# Reshaping a nanobody against a lasso peptide biosynthesis B2 protein

The target is the lasso peptide biosynthesis B2 protein from Sphingorhabdus sp.

Target sequence: MCVLRDRVRKGKRGIHFLLLGAELCVQLGKAAWTVRFVPFKDYGRQLKDIADSNPPPLQLARDIRRIVNLVSPILPERSNCLICGIAAKRMFARRGYGSELSFGVDPAATPMVAHAWLVAASIVVTGKSGRAKFSEVVRL

Starting nanobody, numbered sequentially along the chain: QVQLVESGGGLVQPRGSLRLSCAASGFTGSIPAESWYRQAPGKEREMVSTIFSPDDRTNYSDSVKGRFTISRDNAKNTVYLHMNSLKPEDTAVYYCNAATYSSSPWGQGTQVTVSS

Co-folded model of the target and the binder:
């Protein structure tokens, strides 16, 4: 149990996570709108155009993953992996960093089910739960 | 919520051809994978063909490869299954399926019967 953390350092980290959390909530709303109302060819092209940027620092990827893991269980839509993936990818892109949004299916399921996950800095930032059973189809 | 309506089924002679349609409605954005399945009397429902977004890559079961073609018209939000060289063993109810990120709805099915 780390009770002796530097109060100044903890304060700066707390503000950092609050700002990331607020940004994630905005980006989730924008992503939900995008998925609802924008054809995939349009938003998929936008997402693909930013895929080749440099990867983020590992700590940023971990911080965004942490905030996503805190927020995603309380979202009103089940299986919201695409919305979380788009939101997080846009957060990296706003900072000039690349990430890879993958789409997959479980070919053993009847009917076939779909899943999306985001990888940045070689870690799975969104959509890790259940990913192992999905075969990747498309990467953006 | 996505709803799927199949059409184009019917009675056809062996070695004949038929085109099935699956119209999607109530949708927003893209559907990552759309598939045709079939269920013959007394058998389990099986995958026939799948088309994936956004690159339109296709997959076919071995039993239909070379005879069936899946395609998509994004302007009409409709997926087609072109069935050629039909055999009596292709007789089944054909179902359209959409693998979305939240659900995987089925259509109501369309009967295809290949006379012997």

All structures and effects on binding here are a prediction model's plausible guesses, not measurements.

## P32Y + T100D + Y101D + S104G

This variant ranks worse than the starting design, which remains the template. It has no reliable pose, so we can only consider what it replaces. The binder's Tyr101 lies against the target's Cys81, Leu82, Phe103 and Ala114 through Ala116. Aspartate probably suits that largely nonpolar pocket poorly, but any of the four swaps could contribute.

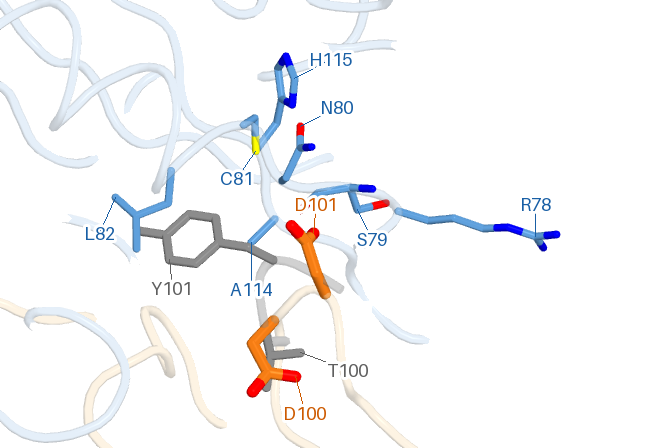
Y101D and T100D laid onto the template's pose near target Arg78, Leu82 and His115, with old side chains gray, new ones orange and target residues blue. Throughout, dashed lines are the polar contacts of just the one model drawn; the description keeps to bonds found in a majority of the models.

## P32F + P54L

Together these swaps are expected to help, and the variant becomes the template. In CDR1, Pro32 meets only the target's Ala114, whereas phenylalanine adds Phe40 and Phe103. In CDR2, Leu54 keeps target Phe40 and trades Val138 for Gly44 and Leu140. Burying more nonpolar surface plausibly explains the gain, even though the binder's Tyr101 leaves its pocket.

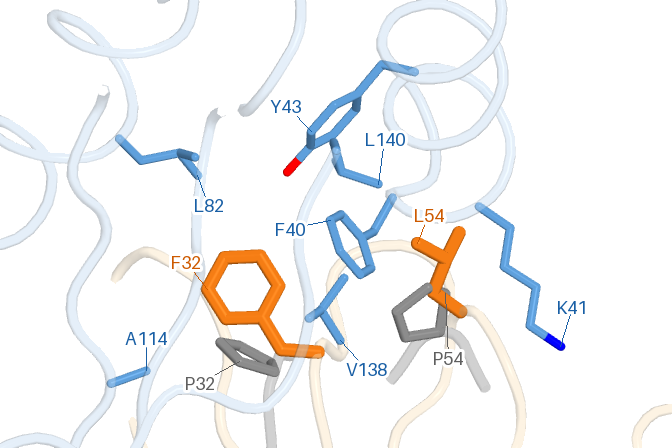
P54L and P32F beside target Phe40, Ala114, Val138 and Leu140.

## D55T

D55T leaves the ranking about level, so the template stays. Aspartate and threonine both merely graze the target's Val138, which may be why removing this CDR2 charge matters little.

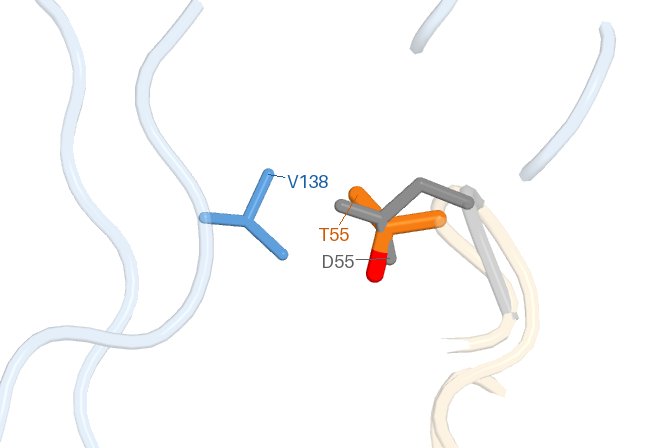
D55T next to target Val138.

## Y101N

By the score, Y101N ties with the template and is not kept. The tyrosine now rests on target Val35, Arg36 and Ser79, while asparagine only skims that area. The binder's Leu54 also loses target Phe40 and Leu140. Outside the pocket, the ring apparently contributes little.

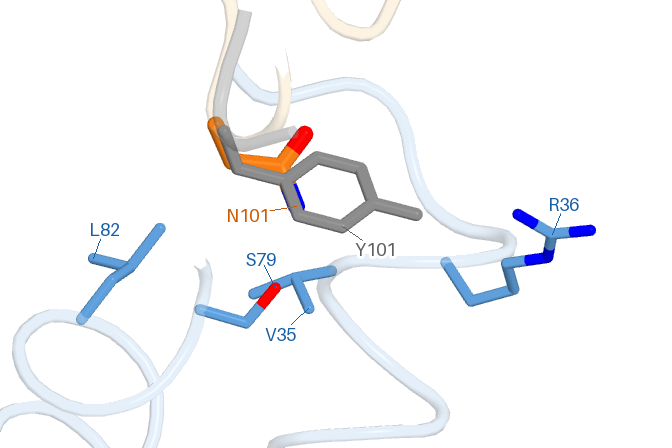
Y101N near target Val35, Arg36, Ser79 and Leu82.

## L54V + T100S

This pair is inferior by the score. Val54 holds the target's Phe40 but exchanges Gly44 and Leu140 for Val138, and Ser100 gives up threonine's faint contact with target Arg78. Each swap removes a carbon, and either loss could be the cost.

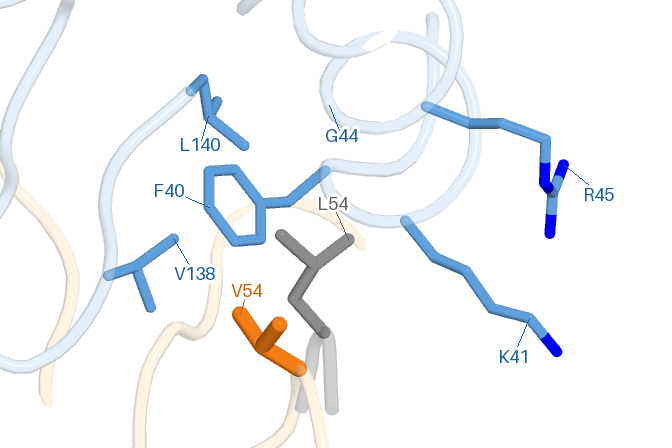
L54V among target Phe40, Gly44, Val138 and Leu140.

## F27S + T50I + D55R + S103T

These four swaps are expected to hurt. The binder's Phe27 leans on target Arg36 and Phe37, where serine makes no lasting contact. Arg55 reaches target Lys48, an unpromising pairing of like charges, while binder positions 50 and 103 keep their partners. The lost ring and the added charge are both suspects.

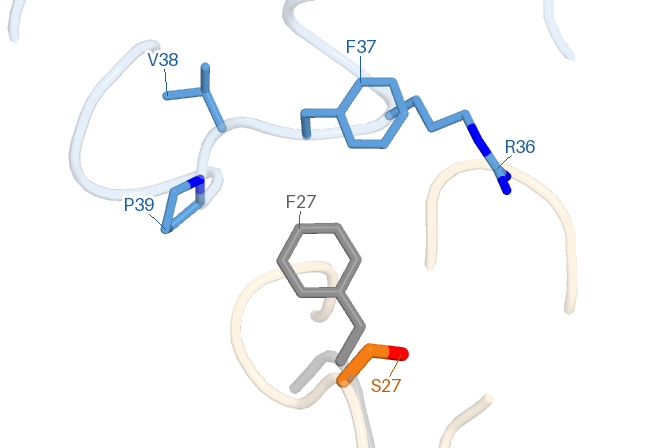
F27S beside target Arg36, Phe37, Val38 and Pro39.

## L54K + N97I

The variant ranks far worse, and the model cannot place it with confidence. Lysine would bring a charge to where the binder's Leu54 covers target Phe40, Gly44 and Leu140. That seems costly, although N97I, near target Pro111 and Met112, may share the blame.

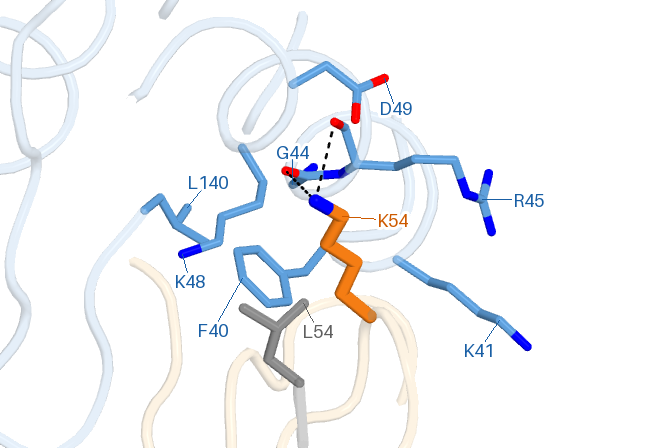
L54K with target Phe40, Gly44, Arg45, Lys48 and Leu140.

## L54I

No real change is expected from L54I, and leucine stays. Isoleucine retains the target's Phe40 and Leu140 and touches Val138 instead of Gly44. The patch seems to accept either branching pattern in a hydrophobe of this size.

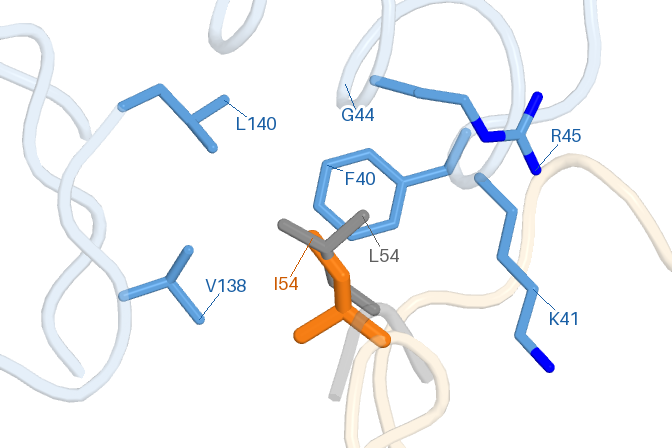
L54I among target Phe40, Gly44, Val138 and Leu140.

## L54A + Y101W + S102L + S104G

This combination ranks worse. Trp101 enters the pocket at target Leu82, Phe103, Ala114 and His115, but Ala54 retains only target Phe40. Gly104 loses serine's contact with target Pro111 and its hydrogen bond to the Met112 backbone, while Leu102 still just brushes target Arg78. Those losses may mask a useful swap.

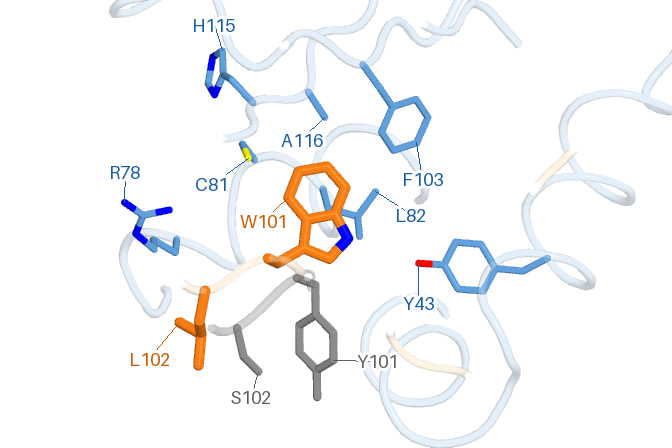
Y101W and S102L near target Arg78, Leu82, Phe103 and His115.

## Y101M

On its own, Y101M is superior by the score and joins the template. Where tyrosine lies on target Val35, Arg36 and Ser79, methionine reaches Leu82, Phe103, Ala114 and His115. The binder's Phe32 also gains target Val137. A flexible nonpolar chain in the pocket apparently outweighs contacts lost by the binder's Phe27, Tyr37 and Arg45.

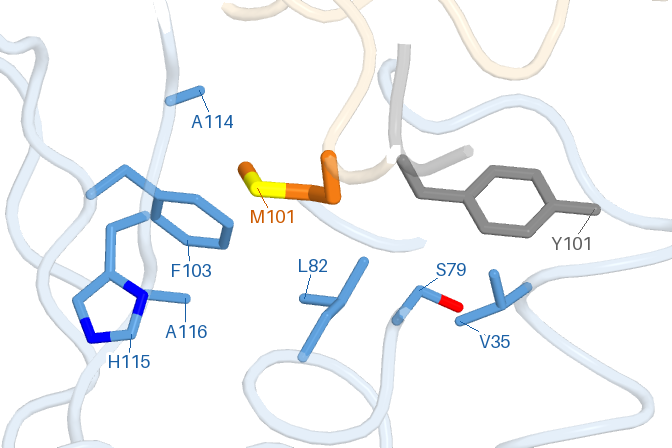
Y101M with target Val35, Ser79, Leu82, Phe103 and His115.

## G29S

G29S ranks about the same and is set aside. Gly29 makes a backbone-to-backbone hydrogen bond with the target's Phe40, whereas serine bonds to the backbone of target Val35 and Arg36. It looks like an even exchange.

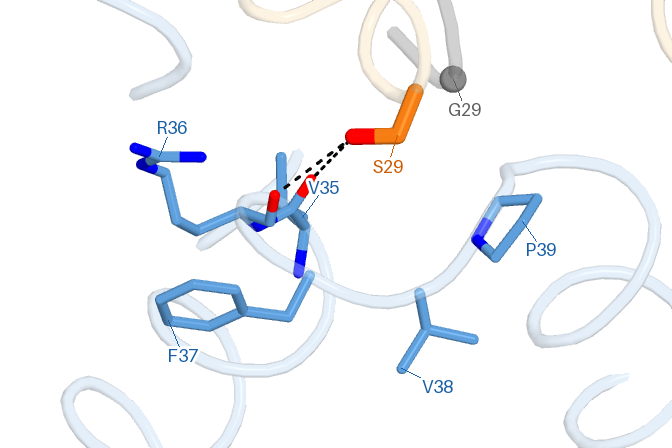
G29S alongside target Val35 through Pro39.

## F27L + F32Y + A33I + M101A

The set is expected to hurt, and the pose shifts. Ala101 cannot fill the pocket, Leu27 loses target Arg36, Tyr32 loses target Val105 and Val137, and Ile33 finds no stable partner. Emptying the pocket is a likely cause, but the rearrangement prevents a clean assignment.

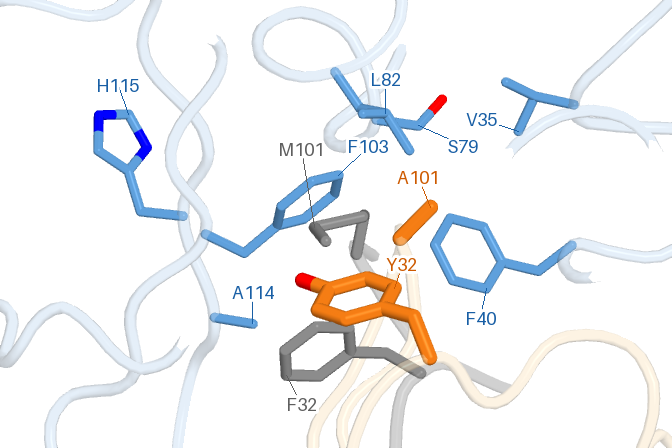
F32Y and M101A near target Phe40, Leu82, Phe103 and Ala114.

## S35A + S53E + L54P + A99L

Here the ranking hardly moves, and the template stands. Leu99 engages target Met112, Val113 and Ala114, well beyond alanine's reach, but the binder's Phe32 loses that same Ala114. Pro54 trades target Gly44 for Val138, and binder positions 35 and 53 remain marginal. Gains and losses may cancel.

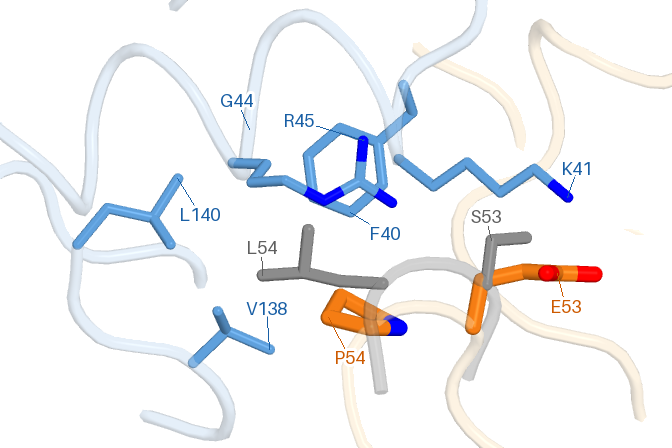
L54P and S53E beside target Phe40, Lys41, Gly44 and Val138.

## G29K + A33F + D55P + A99N

This variant ranks better, and all four swaps carry forward. Lys29 preserves the backbone bond to target Phe40 and adds contact with Pro39. Phe33 covers target Val105 and Met112, where alanine scarcely reached, and Pro55 newly engages target Val137 and Val138. Asn99 makes only light contact. The broader nonpolar footprint presumably offsets the binder's Ser104 losing its hydrogen bond, though no swap is isolated.

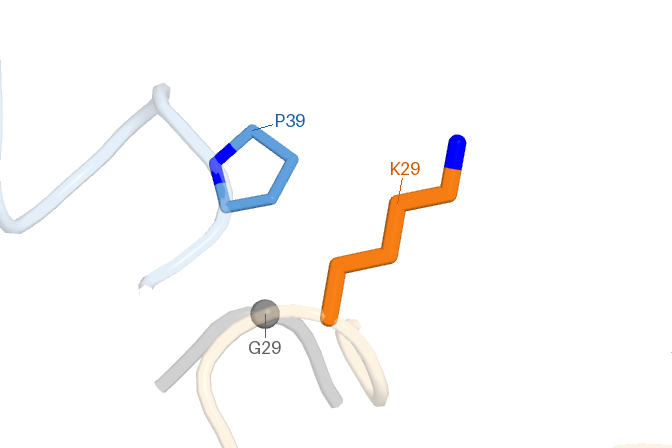
G29K next to target Pro39.

## R57L + S103Q

The pair is neutral by the score and is not adopted. Before and after, binder position 57 only grazes target Val137, as position 103 does target Arg78. Both seem too peripheral to matter much.

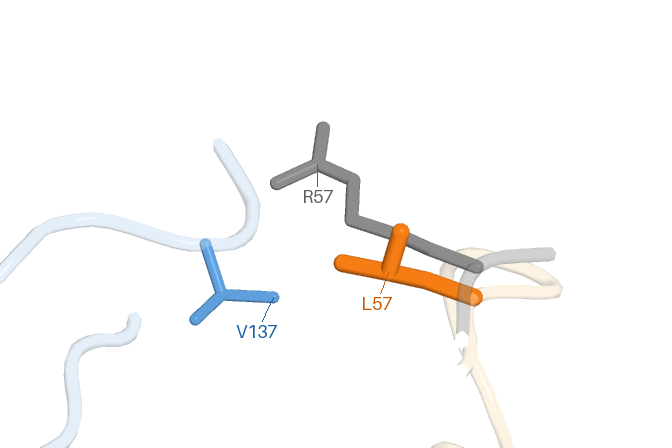
R57L next to target Val137.

## F52Y + M101W

These swaps are expected to help and enter the template. Trp101 keeps all of methionine's partners and adds the target's Phe40, Cys81 and Ala116. Tyr52 holds target Val137 and exchanges Val105 for Met112. Fuller occupation of the pocket by the broad indole is the natural explanation, though Tyr52 may contribute.

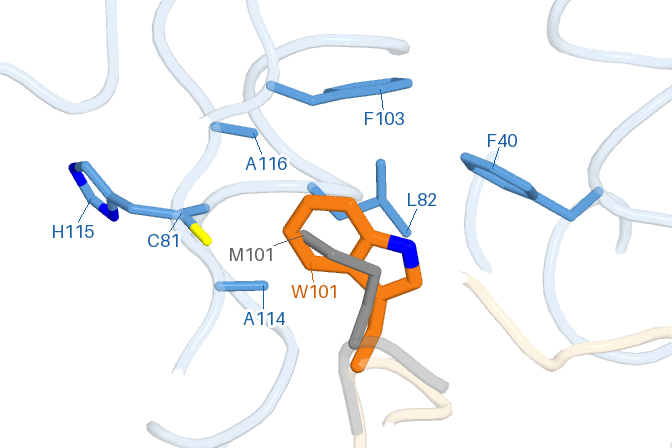
M101W among target Phe40, Cys81, Leu82, Phe103 and Ala116.

## S53Y + T100S

This variant ranks level with the template, which is retained. Despite its size, Tyr53 only skims the target's Phe40 and Lys41, as serine does. Neither residue at binder position 100 makes a persistent contact.

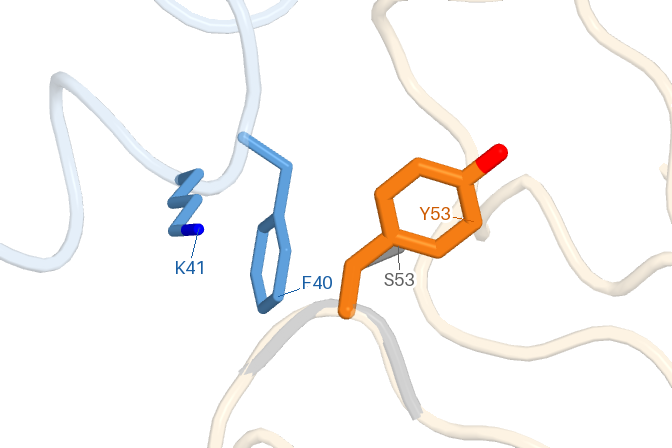
S53Y beside target Phe40 and Lys41.

## The resulting design

The best design comes from the F52Y + M101W variant and ranks far better than the start, with a confidently predicted interface. Altogether it carries G29K + P32F + A33F + F52Y + P54L + D55P + A99N + Y101W.

Final sequence: QVQLVESGGGLVQPRGSLRLSCAASGFTKSIFFESWYRQAPGKEREMVSTIYSLPDRTNYSDSVKGRFTISRDNAKNTVYLHMNSLKPEDTAVYYCNANTWSSSPWGQGTQVTVSS

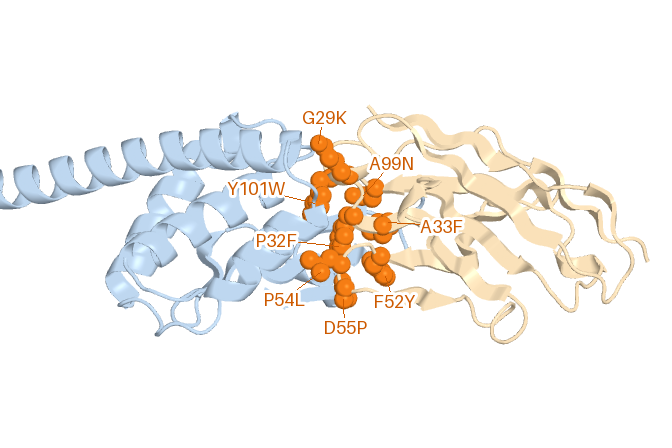
The whole final complex, with the target pale blue, the binder pale orange and side chains that differ from the start as orange spheres.

## What this target wants

The predictions favor a large hydrophobe at binder position 101, seated in the pocket around target Leu82, Phe103 and Ala114. Methionine has the only isolated gain, and tryptophan reaches further in the best design.

Around it, they favor aromatics at binder positions 27, 32, 33 and 52, leucine or isoleucine at 54 against target Phe40, and proline at 55 against target Val137 and Val138. Most of that evidence comes from combined swaps. The modelled interface also keeps hydrogen bonds from the binder's Lys29 backbone and Tyr37 to the target backbone at Phe40 and Met112, respectively, with framework Trp106 against target Thr110 and Pro111.

Variants with a charged residue or alanine at binder position 54 or 101, or without the ring at 27, all rank worse, so these changes look best avoided, although none is tested alone. Swaps at the binder's fringe positions 53, 57 and 103 are expected to offer little.